Designing an antibody against a DUF4258 domain protein

An arginine in a loop, flanked by strand residues, is the most distinctive feature of this site on a DUF4258 domain-containing protein from Chloroflexota. The starting antibody Fv surrounds it with both chains. Structures and outcomes here are all computed, with effects inferred by comparing modelled interfaces rather than by experiment.

Target: MPYRVSNHAREEAQRRGIPMELIQQVMASPGQIVAAHRGRNAYQSKVEIDGALYLVRIIVELGDPTSIITVYRTSKIEKYWSSDE

Starting Fv: VH: EVKLEESGGGLVQPGGSMKLSCVASGFTSDDYYFNWVRQSPEKGLEWVAEIANEEEFPVTYYAESVKGRFTISSDKSKRSVYLQMNNLRAEDTGIYFCSLFVDKSDYWGQGTLVTVSS VL: QAVVTQESALTTSPGETVTLTCRSSTGEKIPPDVVNWVQEKPDHLFTGLIGGKFKRVPGVPARFSGSLIGDKAALTITGAQTDDEAIYFCALIFPDNTVFGGGTKLTVL

Folding the sequences together gives this model.
């Protein structure tokens, strides 16, 4: 899926230690796509970083092209991971 | 049970300032969203501002009519939200409600009256 | 900026099913997560009814439900009661703002 990365998202990724390669991996094959606040979407995957499991969340606004608004990682996986069963 | 209590309203002259407060209790989620909404006879319900408390950095949103004049802030330890209103205008007159969105549910306070008049 | 439109008034009778609607002036499809319904009773008593993904706010009676009908959000009261007489507002949550409808005054006779 084509997307652009906003300058804000690049700055946040750098500040939060999230390499662009990881963003590309999650956007190409997200573990889940779930609703985010104010009608946005979160592309998210469980990712091992330095031996610890995190949830990487990429907040997007759908469009032509889709825009990555911000990115972050969290250890609070259960908080965001959808159990659709 | 979720409870909200607003305070800080009153009479103020145009160009003046006022700070509203709201305290919320009865919820345990770490993700919650405070909003200020005002009601007037002329405009009905008008959303004013939101502060989104999801992660380490809260995000704020403002209605165009209040940008640059109003500031929303929160204190997570006190489960409180504030609205600093500067350069007030007659059109800011109304009943200001605090609302809390948590666990997909919306809860409202009793409102506090703000009157901007000479 | 989008305008959110609701019926100005509706009349129903006890035991009847009534549906209130809410639409954006842009006609865009409404995601279920961005619709809130709130009830106003005298004197300025606001009670949340339906929240994200049409979840009923805890304590709200089961006769209230939310849904999508075409390009509109809908609040349905199944078996209206006399104390449901109130003003009902919808709010639509856009990326950078939130917009309330003008409210629907429901009369139950």
């Amino acid at each position: 899926m084509p997307y652009r990365v906003s300058n804000h998202a690049r700055e946040e990724a750098q500040r939060r230690g999230i390499p662009m390669e990881l963003i590309q991996q999650v956007m190409a094959s997200p573990g889940q796509i779930v609703a985010a606040h104010r009608g946005r979407n979160a592309y998210q995957s469980k990712v091992e970083i330095d031996g610890a499991l995190y949830l990487v969340r990429i907040i997007v606004e759908l469009g032509d092209p889709t825009s990555i608004i911000t990115v972050y990682r969290t250890s609070k996986i259960e908080k965001y991971w959808s159990s659709d069963e | 049970e979720v409870k909200l209590e607003e305070s800080g309203g009153g009479l103020v002259q145009p160009g003046g300032s006022m700070k509203l407060s709201c305290v919320a209790s009865g919820f345990t989620s770490d993700d919650y969203y405070f909003n200020w909404v005002r009601q007037s006879p002329e405009k009905g319900l008008e959303w004013v501002a939101e502060i989104a408390n999801e992660e380490e950095f809260p995000v704020t949103y403002y209605a165009e009519s209040v940008k640059g004049r109003f500031t929303i802030s929160s204190d997570k330890s006190k489960r409180s939200v504030y609205l600093q209103m500067n350069n007030l205008r007659a059109e800011d007159t109304g009943i200001y409600f605090c609302s809390l969105f948590v666990d997909k549910s919306d809860y409202w306070g009793q409102g506090t009256l703000v009157t901007v008049s000479s | 900026q989008a305008v959110v439109t609701q019926e100005s008034a509706l009349t129903t009778s006890p035991g009847e099913t009534v549906t209130l609607t809410c639409r954006s002036s842009t006609g865009e499809k409404i995601p279920p997560d961005v619709v809130n319904w709130v009830q106003e009773k005298p004197d300025h008593l606001f009670t949340g009814l339906i929240g994200g993904k049409f979840k009923r706010v805890p304590g709200v009676p089961a006769r209230f439900s939310g849904s999508l009908i075409g390009d509109k959000a809908a609040l349905t009261i199944t078996g209206a009661q006399t104390d449901d007489e109130a003003i009902y507002f919808c709010a639509l949550i856009f990326p950078d703002n939130t917009v309330f409808g003008g409210g629907t005054k429901l009369t139950v006779l």

H: and L: mark the binder's heavy and light chains, unprefixed residues belong to the target, and numbering is sequential along each chain. Each mutant is made from, and compared with, the best design so far, called the incumbent.

What does H:V59P do in CDR-H2, where the valine makes no steady target contact?

Result: Predicted affinity falls sharply, and no reliable complex emerges. Contacts do not explain this; proline, which restricts the backbone and lacks an amide hydrogen, may distort the loop.

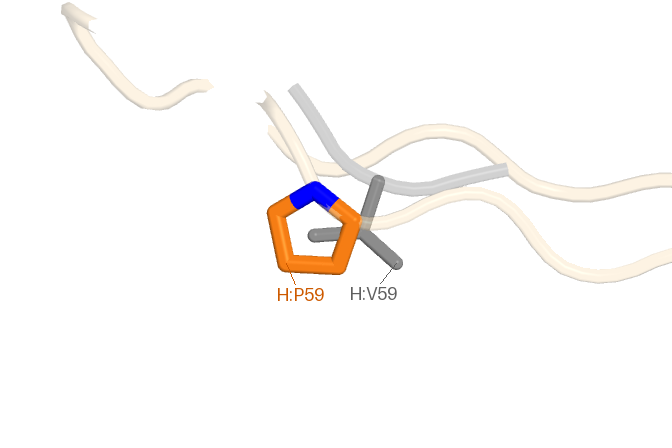
H:V59P, with no target residue near enough to draw; close-ups show old side chains gray, new ones orange and target residues blue. These views use one predicted model apiece and draw its polar contacts as dashes; the description keeps to bonds found in a majority of the models.

How does H:E56D/L:P95Y fare? H:Glu56 in CDR-H2 grazes Arg15, and L:Pro95 in CDR-L3 makes a backbone hydrogen bond to Arg38.

Result: Predicted affinity rises, and this becomes the incumbent. H:Asp56 has no steady contact, while H:Phe57 now packs against Arg16. L:Tyr95 makes backbone bonds to Arg38 and Arg40, lies against Gly39, Arg40 and Glu61, and hydrogen-bonds to the Leu62 backbone. Its ring and hydroxyl plausibly help, but this pair cannot apportion credit.

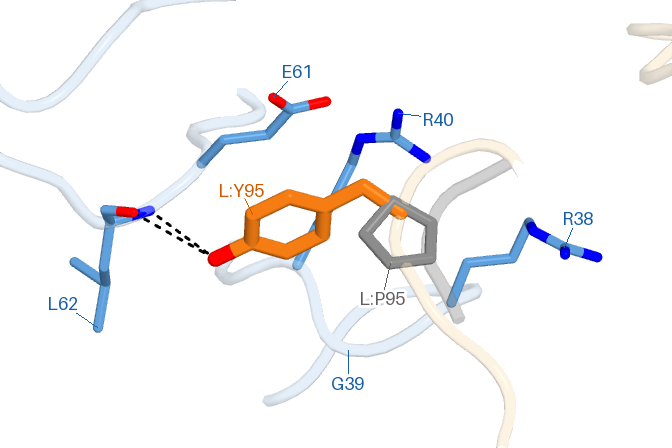
L:P95Y with Arg38, Gly39, Arg40, Glu61 and Leu62.

What follows from H:E54T, at a CDR-H2 glutamate that starts out with a backbone hydrogen bond to Lys79?

Result: Predicted affinity falls steeply, with no dependable pose. Threonine could make the same backbone bond, so the cause may be lost charge near a basic site or altered loop shape.

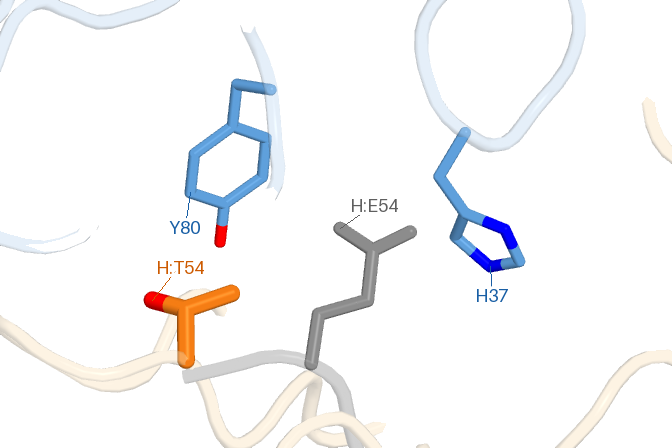
H:E54T with His37 and Tyr80.

L:Thr98 in CDR-L3 hydrogen-bonds to Arg38. What happens with L:T98D?

Result: The complex becomes uncertain, and predicted affinity falls far. Although aspartate can pair with arginine, this spot may need threonine's shape or neutral hydroxyl.

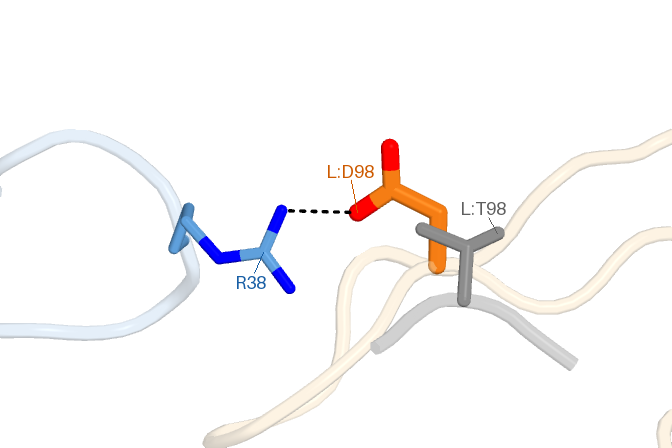
L:T98D with Arg38.

L:Asp96 in CDR-L3 forms a salt bridge with Arg40 and lies near the like-charged Glu61. What does L:D96R bring?

Result: A rise in predicted affinity makes this the incumbent. L:Arg96 bridges to Glu61 and sits near the like-charged Arg40. One attraction and one repulsion are exchanged for others, so the longer side chain may simply find better geometry.

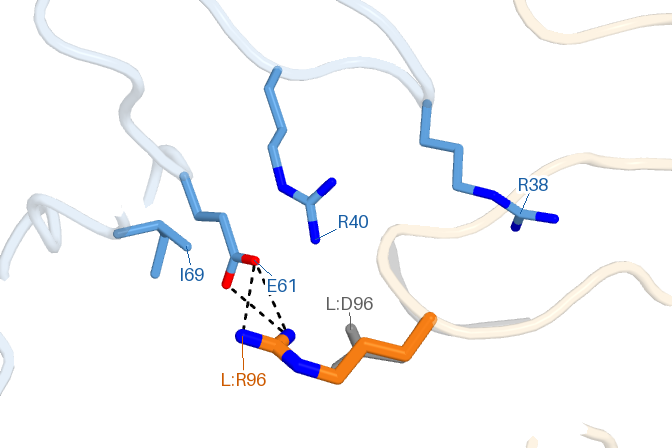
L:D96R with Arg38, Arg40, Glu61 and Ile69.

How does H:V59P behave in this background, where the valine still has no steady contact?

Result: Again predicted affinity falls heavily and the pose is unreliable, consistent with a problem within CDR-H2 itself.

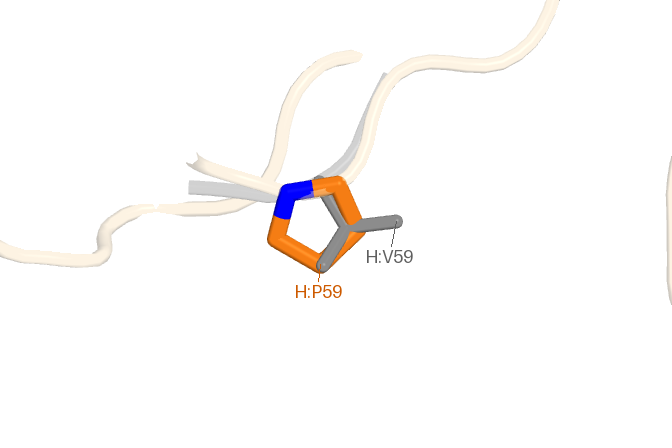
H:V59P overlaid on the earlier pose, with no target residue near enough to draw.

What about H:F57V/H:V59P, replacing both the CDR-H2 phenylalanine resting on Arg16 and that same valine?

Result: There is a large fall in predicted affinity, and no convincing complex. The proline does this alone, so the value of H:Phe57 remains unknown.

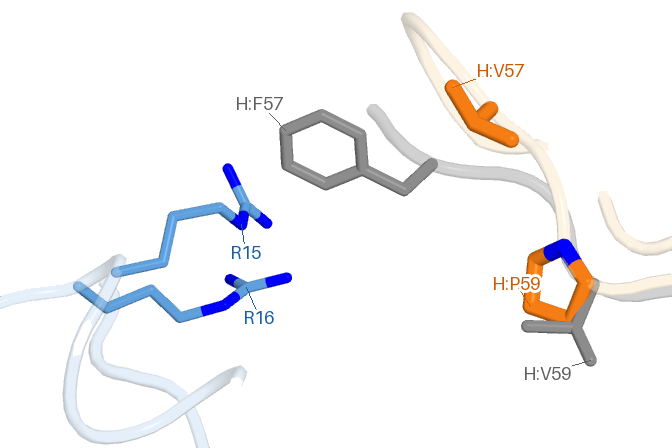
H:F57V/H:V59P overlaid on the earlier pose, with Arg15 and Arg16.

Neither H:Val59 nor L:Pro32 in CDR-L1 steadily touches the target. How does H:V59P/L:P32K perform?

Result: Predicted affinity falls a long way, again without a trustworthy pose. The lysine does not rescue the proline, and its own effect is hidden.

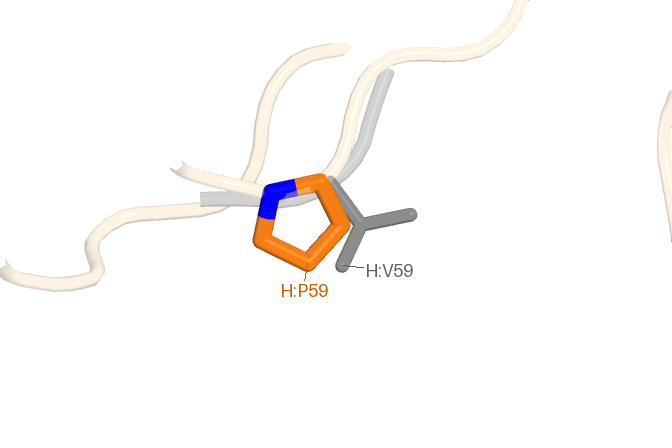
H:V59P overlaid on the earlier pose, with no target residue near enough to draw.

L:Tyr95 covers Gly39, Arg40 and Glu61, and hydrogen-bonds to Arg40 and the Leu62 backbone. What is the effect of L:Y95G?

Result: Predicted affinity falls sharply. Glycine makes backbone bonds to Arg38 and Arg40, but the packing and the Leu62 bond vanish, as does L:Phe94's backbone bond to Arg38. New heavy-chain packing does not compensate, suggesting that the tyrosine side chain matters.

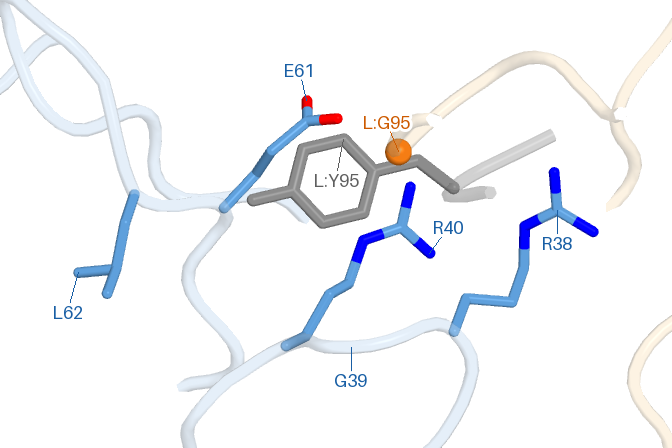
L:Y95G with Arg38, Gly39, Arg40, Glu61 and Leu62.

L:Pro31 in CDR-L1 has no steady target contact. What comes of L:P31R?

Result: Predicted affinity rises, and the mutant takes over as incumbent. L:Arg31 packs against Ala35 and Gly39, and hydrogen-bonds to Asn41 and the backbone of Ala36, Gly39 and Arg40. Arginine's reach and hydrogen-bond donors probably suit this stretch of strand, where small residues leave the backbone accessible.

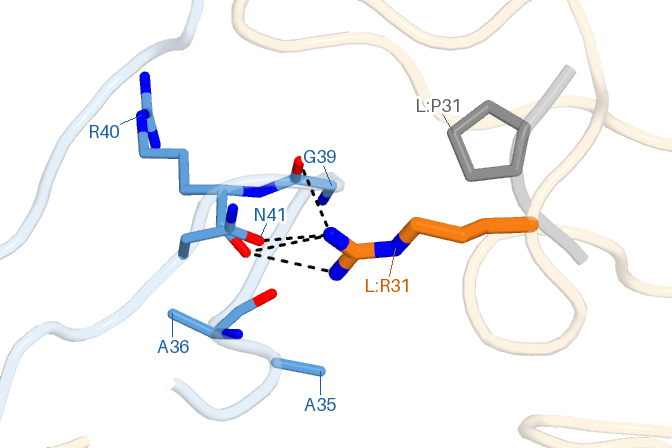
L:P31R with Ala35, Ala36, Gly39, Arg40 and Asn41.

What does H:Y33I/L:R31W do, replacing that arginine along with the CDR-H1 tyrosine that packs against His37?

Result: No credible pose is found, and predicted affinity falls steeply. Losing the ring against His37, the arginine's bonds, or both could be responsible.

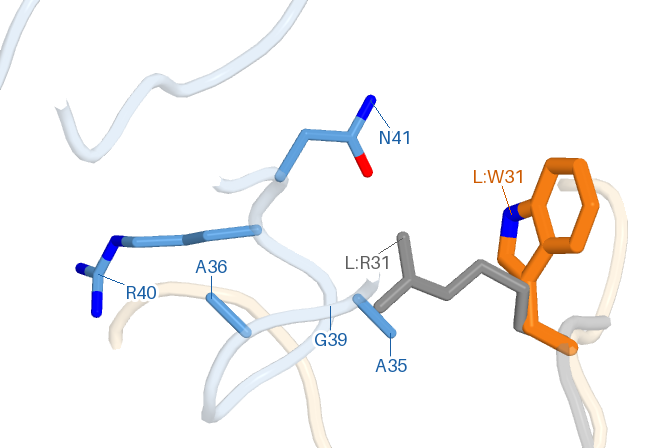
L:R31W overlaid on the earlier pose, with Ala35, Ala36, Gly39, Arg40 and Asn41.

How does L:R31Y fare, putting tyrosine where arginine binds along Ala35 to Asn41?

Result: The fall in predicted affinity is large. L:Tyr31 makes no steady contact, though H:Glu54 regains a backbone bond to Lys79. A rigid ring apparently cannot reproduce arginine's network.

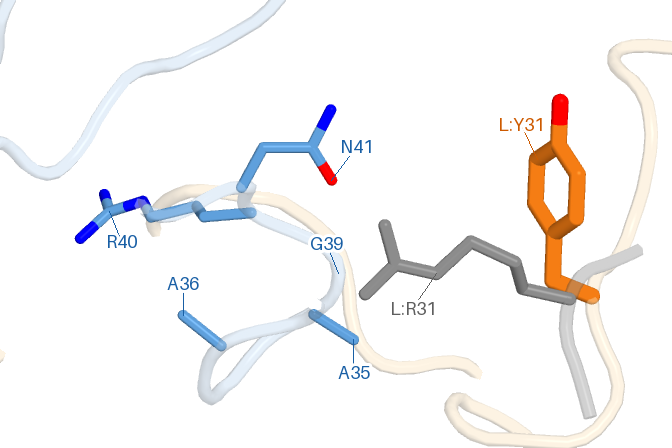
L:R31Y with Ala35, Ala36, Gly39, Arg40 and Asn41.

H:Asp31 in CDR-H1 forms a salt bridge with Lys79, while H:Glu50 in CDR-H2 bridges to Arg38 and hydrogen-bonds to His37. What happens with H:D31Y/H:E50G?

Result: Predicted affinity falls greatly, leaving the binding mode unresolved. Removing acids that face basic partners is the likely cause, though their shares cannot be separated.

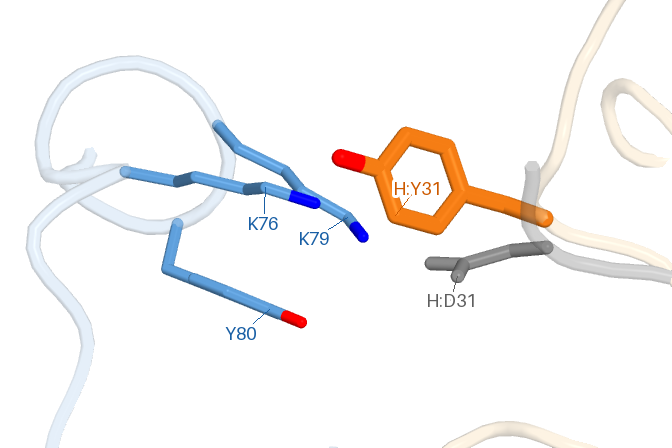
H:D31Y overlaid on the earlier pose, with Lys76, Lys79 and Tyr80.

What does L:R31H make of arginine's place against the Ala35 to Asn41 stretch?

Result: Predicted affinity falls, less drastically than with tyrosine. Histidine also has no steady contact, and the H:Glu54 bond to Lys79 returns. Though polar, histidine is probably too short to stand in for arginine.

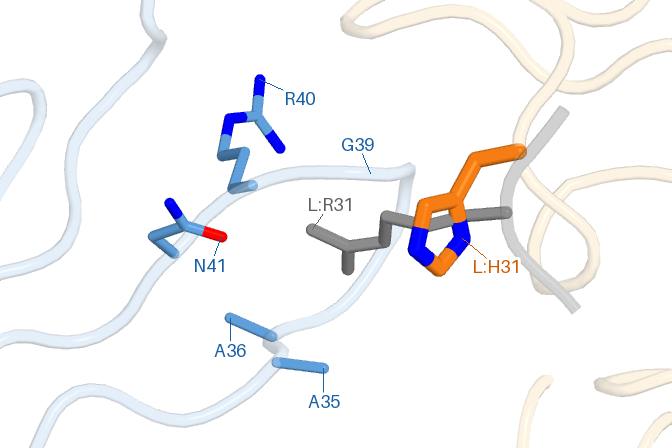
L:R31H with Ala35, Ala36, Gly39, Arg40 and Asn41.

L:Asn97 in CDR-L3 makes a backbone hydrogen bond to Arg38. How does L:N97D compare?

Result: Predicted affinity holds about level, and the incumbent stays. The bond persists, and H:Phe57 gains packing against Tyr72. A backbone contact plausibly tolerates this similarly shaped side chain.

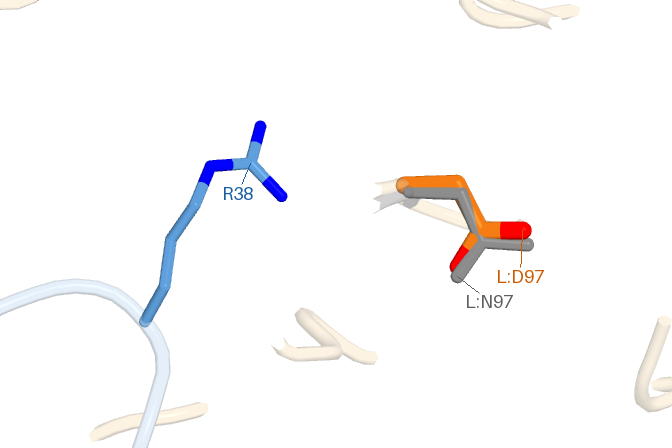
L:N97D with Arg38.

What follows from H:Y33F/H:E50D, where the tyrosine rests on His37 and the glutamate binds His37 and Arg38?

Result: Predicted affinity falls sharply. H:Phe33 keeps the packing and H:Asp50 the salt bridge, but the hydrogen bond to His37 goes. Despite some new contacts, the bonds from H:Asp31 to Lys79, H:Glu55 to Tyr80 and L:Arg31 to Ala36 also disappear. The shorter acid or the missing hydroxyl may shift the whole fit.

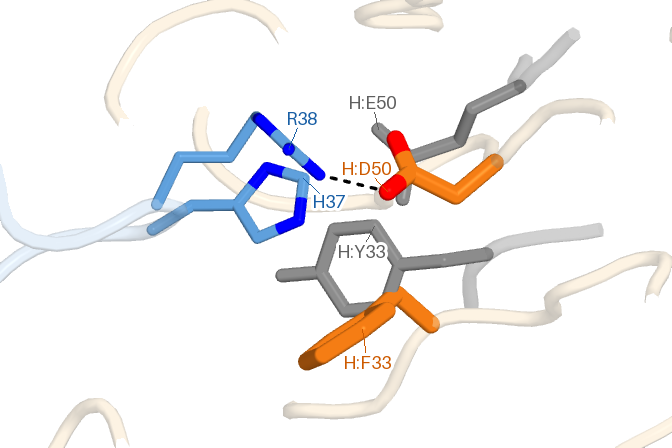
H:Y33F/H:E50D with His37 and Arg38.

H:Ala52 in CDR-H2 just brushes His37, and L:Tyr95 spans Gly39, Arg40, Glu61 and Leu62. What does H:A52Y/L:Y95K yield?

Result: A steep fall in predicted affinity. H:Tyr52 packs against His37; L:Lys95 retains Arg40 and Glu61 but loses Gly39 and Leu62. The H:Asp31 salt bridge and L:Arg31's bond to Ala36 go too. Losing L:Tyr95 fits the glycine result, but the added heavy-chain bulk may contribute.

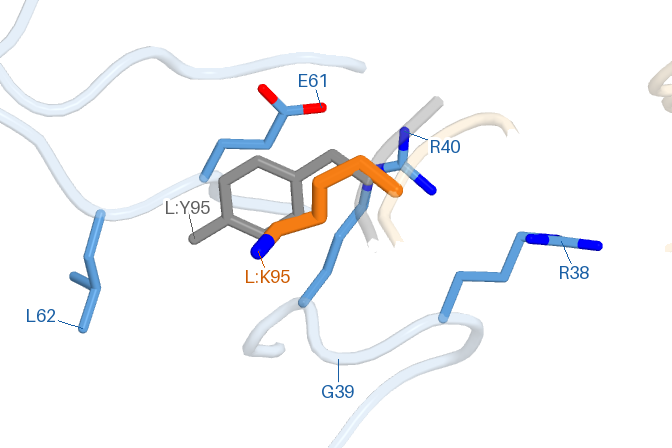
L:Y95K with Arg38, Gly39, Arg40, Glu61 and Leu62.

The best design overall carries H:E56D/L:P31R/L:P95Y/L:D96R. Its predicted affinity is far above that of the start, and its interface is modelled with confidence.

Final Fv: VH: EVKLEESGGGLVQPGGSMKLSCVASGFTSDDYYFNWVRQSPEKGLEWVAEIANEEDFPVTYYAESVKGRFTISSDKSKRSVYLQMNNLRAEDTGIYFCSLFVDKSDYWGQGTLVTVSS VL: QAVVTQESALTTSPGETVTLTCRSSTGEKIRPDVVNWVQEKPDHLFTGLIGGKFKRVPGVPARFSGSLIGDKAALTITGAQTDDEAIYFCALIFYRNTVFGGGTKLTVL

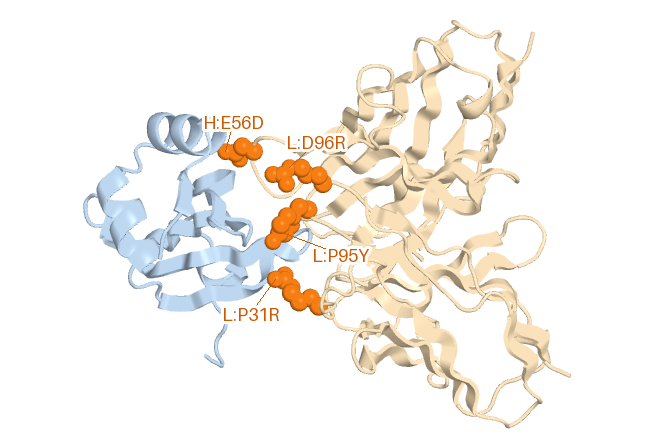
The final complex, with the target pale blue, the binder pale orange and side chains that differ from the start as orange spheres.

The predictions favor a binder that encloses Arg38, with a salt bridge from H:Glu50, packing from H:Tyr61 and L:Ile93, a hydrogen bond from L:Thr98, and backbone bonds from L:Phe94 and L:Asn97. Around it they favor a long hydrogen-bond donor at L:Arg31 for the exposed strand, a hydroxyl-bearing ring at L:Tyr95 reaching Leu62, and a positive charge at L:Arg96 for Glu61. The best design also keeps H:Tyr33 against His37, H:Asp31 against Lys79 and H:Glu55 against Tyr72 and Tyr80, though none is tested alone.

The predictions argue against proline for H:Val59, threonine for H:Glu54, aspartate for L:Thr98, rings for L:Arg31 and stripping the side chain from L:Tyr95. Even a conservative pair of changes beside His37 and Arg38 is predicted to be costly, so reach and shape appear to matter alongside charge.